# A helical minibinder against a lamprey kinase

Target, dual specificity tyrosine-phosphorylation-regulated kinase 4-like from Petromyzon marinus (possibly a single domain): MSLTVLHEHINFRYEVLKKLGSGSNAVVLKCMDHTTMELVAIKIFRNARGIKANVQKEVEILKRLREKDFNNDHNIIRLRETFSFRGHHCICLELAGLDLRKVMKTAETVPTMQSVRLYARALLKCLSLLRKEGISHGDLKPENIVLIQNTIKTINFGQSCYGERALSDIQRIWYSAPEAILGLKSSGPMDMWSLGCIVAELYSGEILFPGHHNAHQLALIMED

Starting binder, 63 residues: MRTKQYVEIFNFLIDEYKKEIKKEKKDDDDDDDDDDDDDDDDDDDEVDEDIKYFRAMIKIIAK

Predicted structure:
Amino acid sequence: MSLTVLHEHINFRYEVLKKLGSGSNAVVLKCMDHTTMELVAIKIFRNARGIKANVQKEVEILKRLREKDFNNDHNIIRLRETFSFRGHHCICLELAGLDLRKVMKTAETVPTMQSVRLYARALLKCLSLLRKEGISHGDLKPENIVLIQNTIKTINFGQSCYGERALSDIQRIWYSAPEAILGLKSSGPMDMWSLGCIVAELYSGEILFPGHHNAHQLALIMED
Amino acid sequence: MRTKQYVEIFNFLIDEYKKEIKKEKKDDDDDDDDDDDDDDDDDDDEVDEDIKYFRAMIKIIAK
């Protein structure tokens, strides 16, 4: 895949303007959609083994959430379309701004309590719909919450699933519930623990439980 | 110490989640939840299950 060619037209419609990010599973590009004359985000998935099934699950969940969030008021990123380009699965998403990790790093002051409550309400709207639909996000953290217009939205449903969560590799332990760190199954929504950690961090400017590894993370949780 | 402020935040989350769940139930009319406001007895266990993480966080921080 040639993601480095600026001004290339993807799918005869999306002009590449800038790379927004790159990860192990995908690259995200800022593009101009010449059909609608709108700026969009194009997520291009890599062709590594195992990624195809994960892409299909993420797309299916995003489509379901778009349908169930009919009024677009549960603060979840909107899927616009899906397509293939040069043998890669691609999705078009609404374009968002900075993630909360970057916002907190560049802010000179912590947000007001009014702003913290506003963001908390937006996150609770997202999680209430996920819980109603039996979906867990599975990777809630400041990096997966983005500014958009006058609010925030949750992104990156690559770890999302239906039903009870089986054991999975934990990538960022700071926001993981203690039973997930211990490898226990839980009937409760571990996303709620993650949301609590995120909101506390927005308020204080400090990571609530900043462990370096699993045992340290558990010790921090138990010591507070 | 930030203990009091964190407890306020987590109590705010509990209260706002309860409000959000009530809104979701009014929008879902297929399960015979009607809008005569008698839903307090049947659905409190589900809300308690959802908010137990916030209550646990309060206990950990307030220890």

The site was mostly helical. The target's Leu124, Met192, Trp193, Val199 and Phe209 formed a hydrophobic surface, bordered by charged residues including Arg117, Arg121, Arg131 and Glu179. Two binder helices lay across it.

All structures and outcomes here are computed predictions, and none has been checked by experiment. Each mutant was made from and compared with the reference, the best design up to that point. Swaps and numbered positions refer to the binder; three-letter residues belong to the target unless marked otherwise.

## The Trp193 patch and the Leu124 face

The first mutant combined Y6F, E20Y and I60H. The binder's Tyr6 had hydrogen-bonded to Ser204, its Glu20 had touched Lys125, and its Ile60 had rested against Trp193, Phe209, Ile221 and Asp224. The model predicted a much weaker interface. Histidine kept only Phe209 and phenylalanine lost the hydrogen bond, losses that probably outweighed the new tyrosine's reach to Arg121 and Leu124.

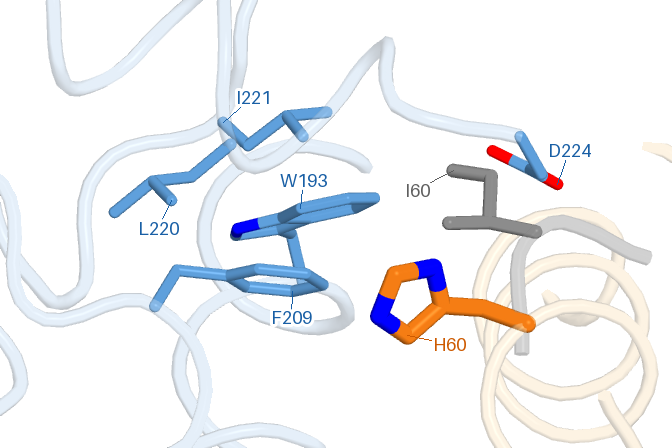
I60H beside Trp193, Phe209 and Ile221, with the old side chain gray, the new one orange and target residues blue. Here and below, any dashes link polar atoms that lie close in one sampled model; the text counts only contacts that most of the models share.

Next came Q5E, in the first helix beside Tyr203, and M57L, in the second helix against Trp193, Gly196 and Cys197. Introducing them was predicted to raise binding, and this mutant became the reference. Leucine traded Cys197 for Phe209, position 5 stayed on Tyr203, and the binder's Glu8 gained a salt bridge to Arg117. Leucine may have suited the aromatic patch better, though neither swap was tried alone.

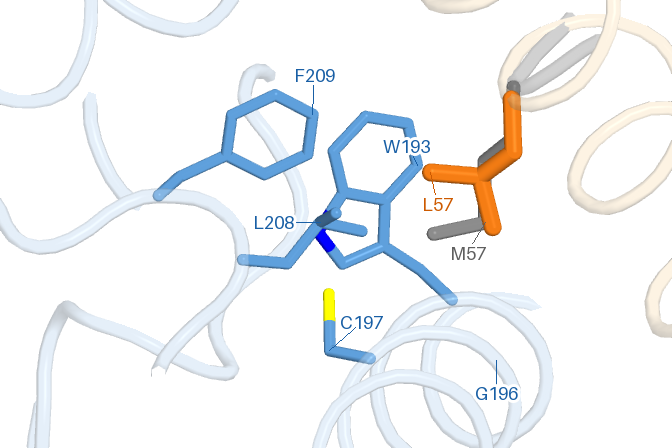
M57L among Trp193, Gly196, Cys197 and Phe209.

L13V and E20N changed a leucine lying on Leu124 and a glutamate alongside Lys125 and Ser128. The expected effect was much weaker binding. Valine touched Leu124 and Leu195, while asparagine only grazed the target. The contacts did not clearly explain so large a drop, but both new residues favor helices less than those they replaced.

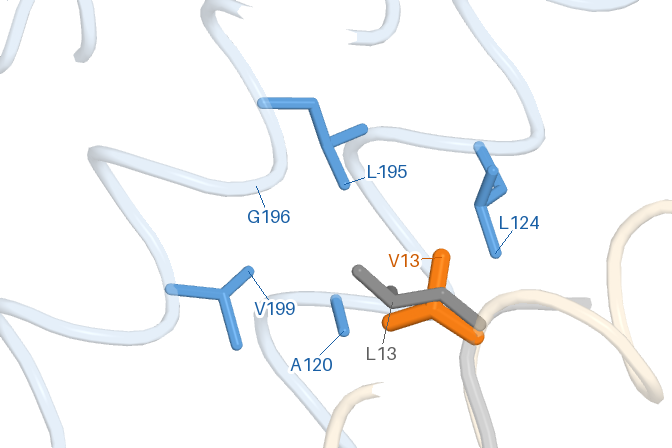
L13V near Leu124, Leu195 and Val199.

E5K, E49D and I60D altered, respectively, a contact with Tyr203, a faint one with Pro189, and the packing against Trp193, Phe209 and Ile221. Against the target, this mutant was predicted to perform far worse than the reference. It could not be placed reliably, plausibly because aspartate brought a charge to a hydrophobic patch.

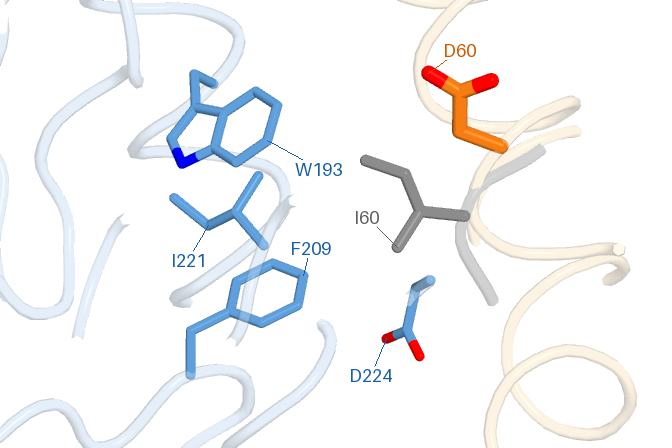
I60D with Trp193, Phe209 and Ile221.

## The Ser128–Lys132 edge and Met192

R2H, F10L and E24L replaced residues touching Ser204, the Gly196–Ala200 surface and Ser128, respectively. In the prediction, the set seemed binding-neutral and was not kept. The leucine at 24 added Leu129 and Lys132, the one at 10 hardly reached Gly196, and histidine lay on Tyr203. Gains and losses may have cancelled.

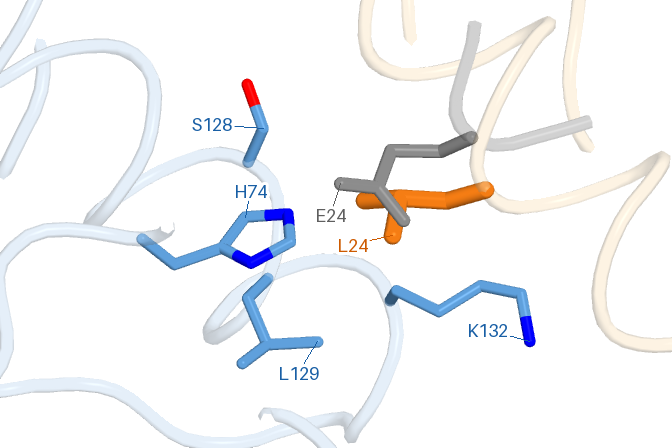
E24L beside Ser128, Leu129 and Lys132.

D28E changed a salt-bridge partner of Lys132, and F54V a ring resting on Leu124 and Met192. Taken together, they appeared neutral for modelled binding, so the reference stood. Glutamate touched Lys132 without the bridge, and valine retained Met192, suggesting that neither bridge nor ring was essential.

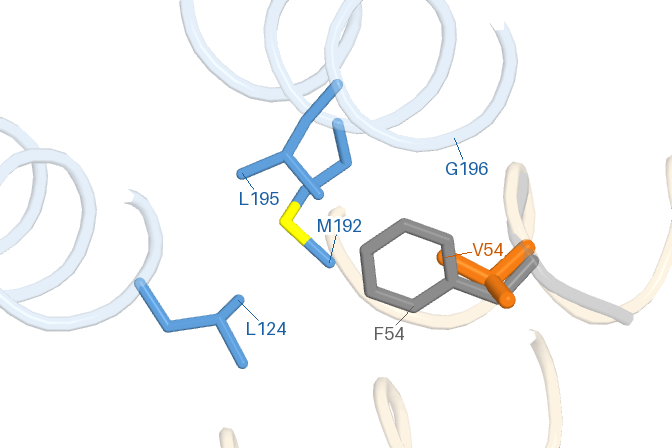
F54V near Leu124 and Met192.

R2M and E20Y replaced the arginine by Ser204 and the glutamate by Lys125 and Ser128. The model left the interface about as strong as before, and neither swap was kept. Both held their neighbors, with methionine adding Tyr203 and tyrosine hydrogen-bonding to His74. This tolerance pointed to Y6F or I60H as the first mutant's problem.

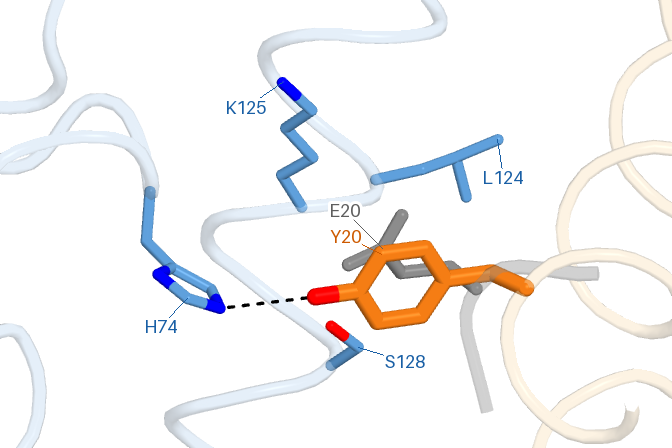
E20Y with His74, Lys125 and Ser128.

E20A shortened that same glutamate, while D28N removed the charge paired with Lys132. Introducing both was predicted to leave binding intact, and the reference stayed. Alanine only brushed Leu124 and Ser128, and asparagine hydrogen-bonded to Lys132. Position 20 apparently needed little side-chain contact.

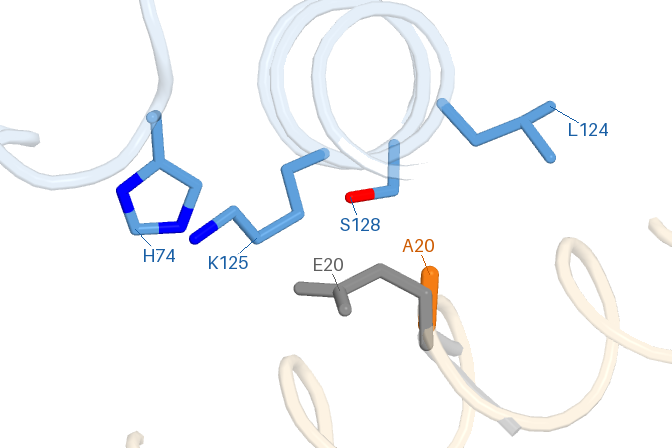
E20A near Leu124, Lys125 and Ser128.

## Around Glu179 and Trp193

E16R changed the salt-bridge partner of Arg121, and Y53F a tyrosine that hydrogen-bonded to Glu179 while lying across Pro189, Met190, Met192 and Trp193. The expected effect was far weaker binding. No dependable bound arrangement emerged. Repulsion from Arg121, loss of the hydroxyl, or both could have been responsible.

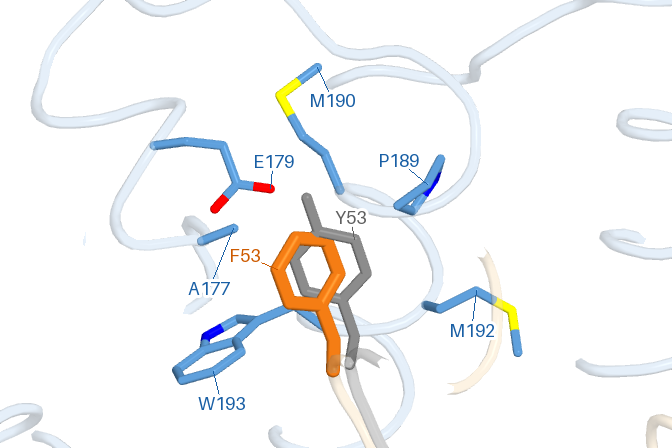
Y53F beside Glu179, Pro189 and Trp193.

E5M and L57K replaced the glutamate on Tyr203 and the leucine against Trp193, Gly196 and Phe209. This mutant was computed to perform far worse than the reference. Its placement was uncertain, but the cost of burying lysine's charge among aromatic rings was a likely cause.

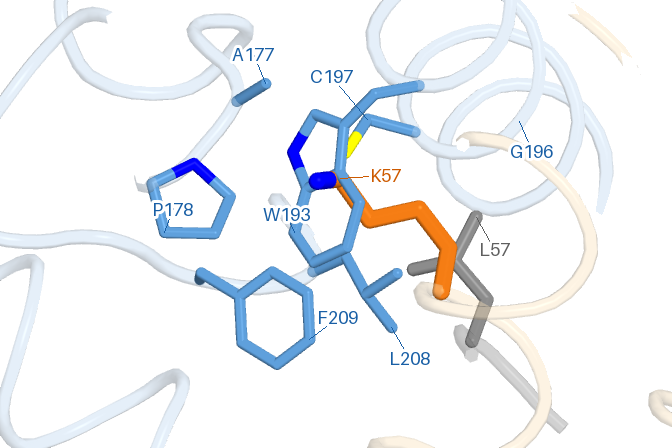
L57K, laid onto the earlier design's pose, with Trp193, Gly196 and Phe209.

Another mutant joined I9L, E24L and Y53Q. The isoleucine had touched Met113, Val199 and Tyr203, the glutamate Ser128, and the tyrosine Glu179 and the surface from Pro189 to Trp193. The set seemed to help predicted binding and became the reference. Position 9 added Val116, position 24 added His74, Leu129 and Lys132, and glutamine preserved the Glu179 hydrogen bond. Broader nonpolar contact may have helped, though no swap was isolated and E24L had earlier been part of a neutral set.

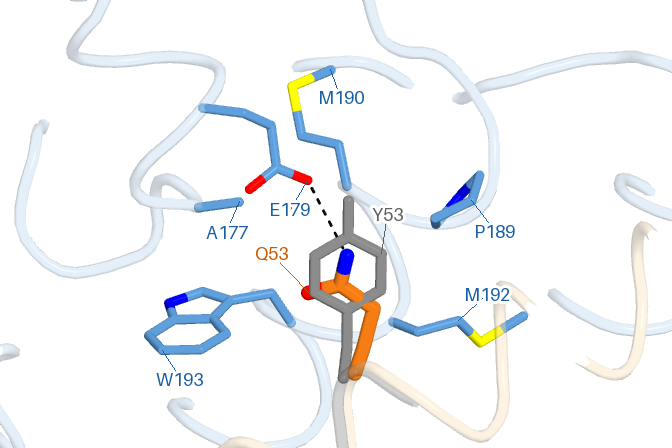
Y53Q with Glu179, Pro189, Met192 and Trp193.

## The Arg117–Lys132 helix and the neighboring surface

Y17F, K25F and F54L changed a tyrosine on Leu124, Ser128 and Met192, a lysine with no lasting target contact, and a phenylalanine on Met192. Taken as a set, they appeared binding-neutral in the model and were not kept. Positions 17 and 54 held their contacts, and position 25 reached Lys132. The hydroxyl at 17 seemed dispensable.

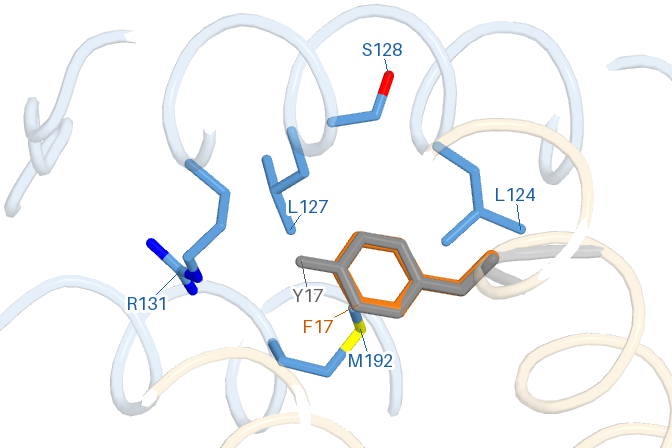
Y17F among Leu124, Ser128 and Met192.

R2S, E16K and E20D replaced the salt-bridge partners of Glu206 and Arg121 and a neighbor of Lys125. The model predicted a greatly weakened interface. Both bridges vanished, as did the hydrogen bond from position 6 to Ser204, although the new aspartate paired with Arg121. As with E16R, a positive charge facing Arg121 was a plausible liability.

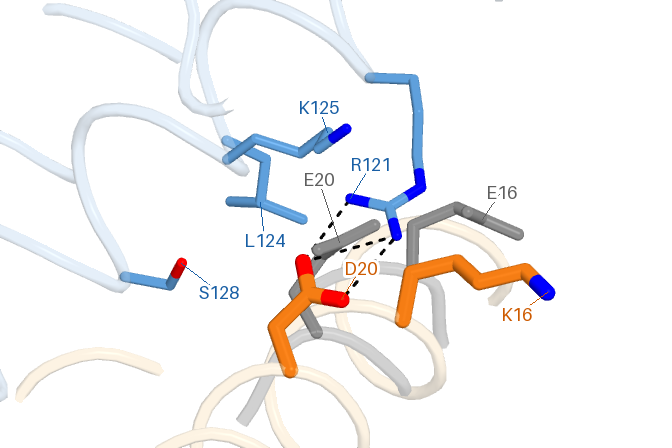
E20D and E16K near Arg121 and Lys125.

F12Y, D50I and L57K altered a ring on Arg117 and Ala120, a salt bridge to Arg131, and the leucine on Trp193. Introducing them was predicted to lower binding sharply. The binder shifted, with positions 50 and 57 losing steady contact while tyrosine lay against Arg117 and Arg121. Lysine at 57 was again suspect, alongside the lost bridge.

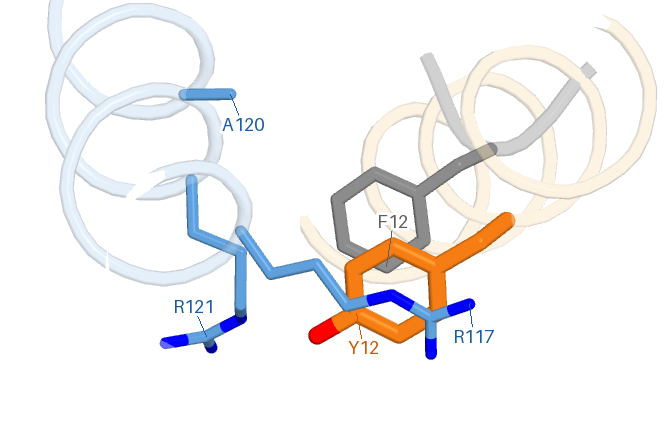
F12Y beside Arg117, Ala120 and Arg121.

F10L, D42K and Q53Y changed the ring on Gly196 and Ala200, a loop aspartate without a regular target partner, and the glutamine bonded to Glu179. The expected effect was weaker binding. Tyrosine kept that bond and regained Met190, but leucine scarcely met Gly196, and the Ser204 hydrogen bond and Arg117 salt bridge disappeared. Since F10L had also occurred in a neutral mutant, the cause remained unclear.

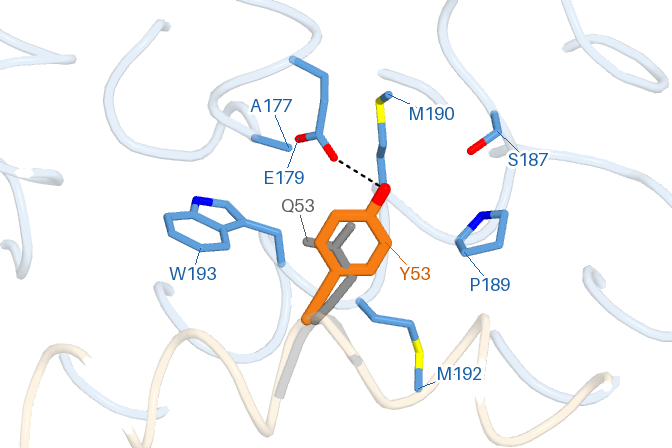
Q53Y with Glu179, Met190 and Trp193.

## The whole interface

The best design carried Q5E, I9L, E24L, Y53Q and M57L. It was predicted to bind better than the start, with a confidently modelled interface.

Final binder: MRTKEYVELFNFLIDEYKKEIKKLKKDDDDDDDDDDDDDDDDDDDEVDEDIKQFRALIKIIAK

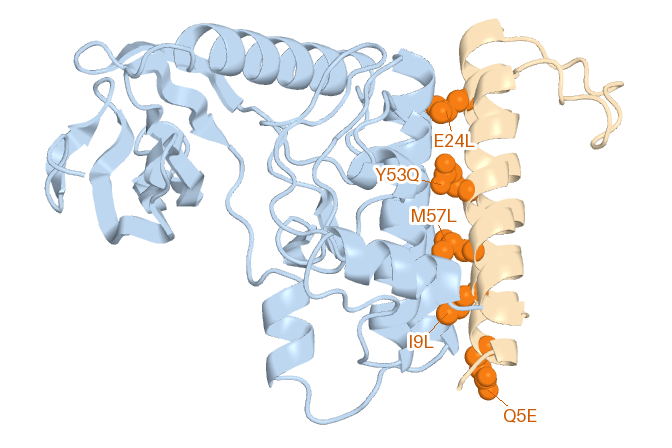
The final complex, with the target pale blue, the binder pale orange and side chains that differ from the start as orange spheres.

The predictions favored a hydrophobic binder face: leucine at 57 and isoleucine at 60 against Trp193 and Phe209, leucines at 9, 13 and 24, and an aromatic ring at 17. Around it, they favored matched polar partners, with tyrosine at 6 for Ser204, glutamine at 53 for Glu179, and acidic residues at 8, 16 and 50 for Arg117, Arg121 and Arg131. Positions 28 and 54 tolerated modest changes, and position 20 accepted alanine or tyrosine.

Although swaps were always tried in groups, the predictions most consistently disfavored charged or polar residues at 57 and 60 and a positive charge at 16. Valine at 13 and asparagine or aspartate at 20, all poorer helix formers, also appeared only in mutants predicted to be far worse.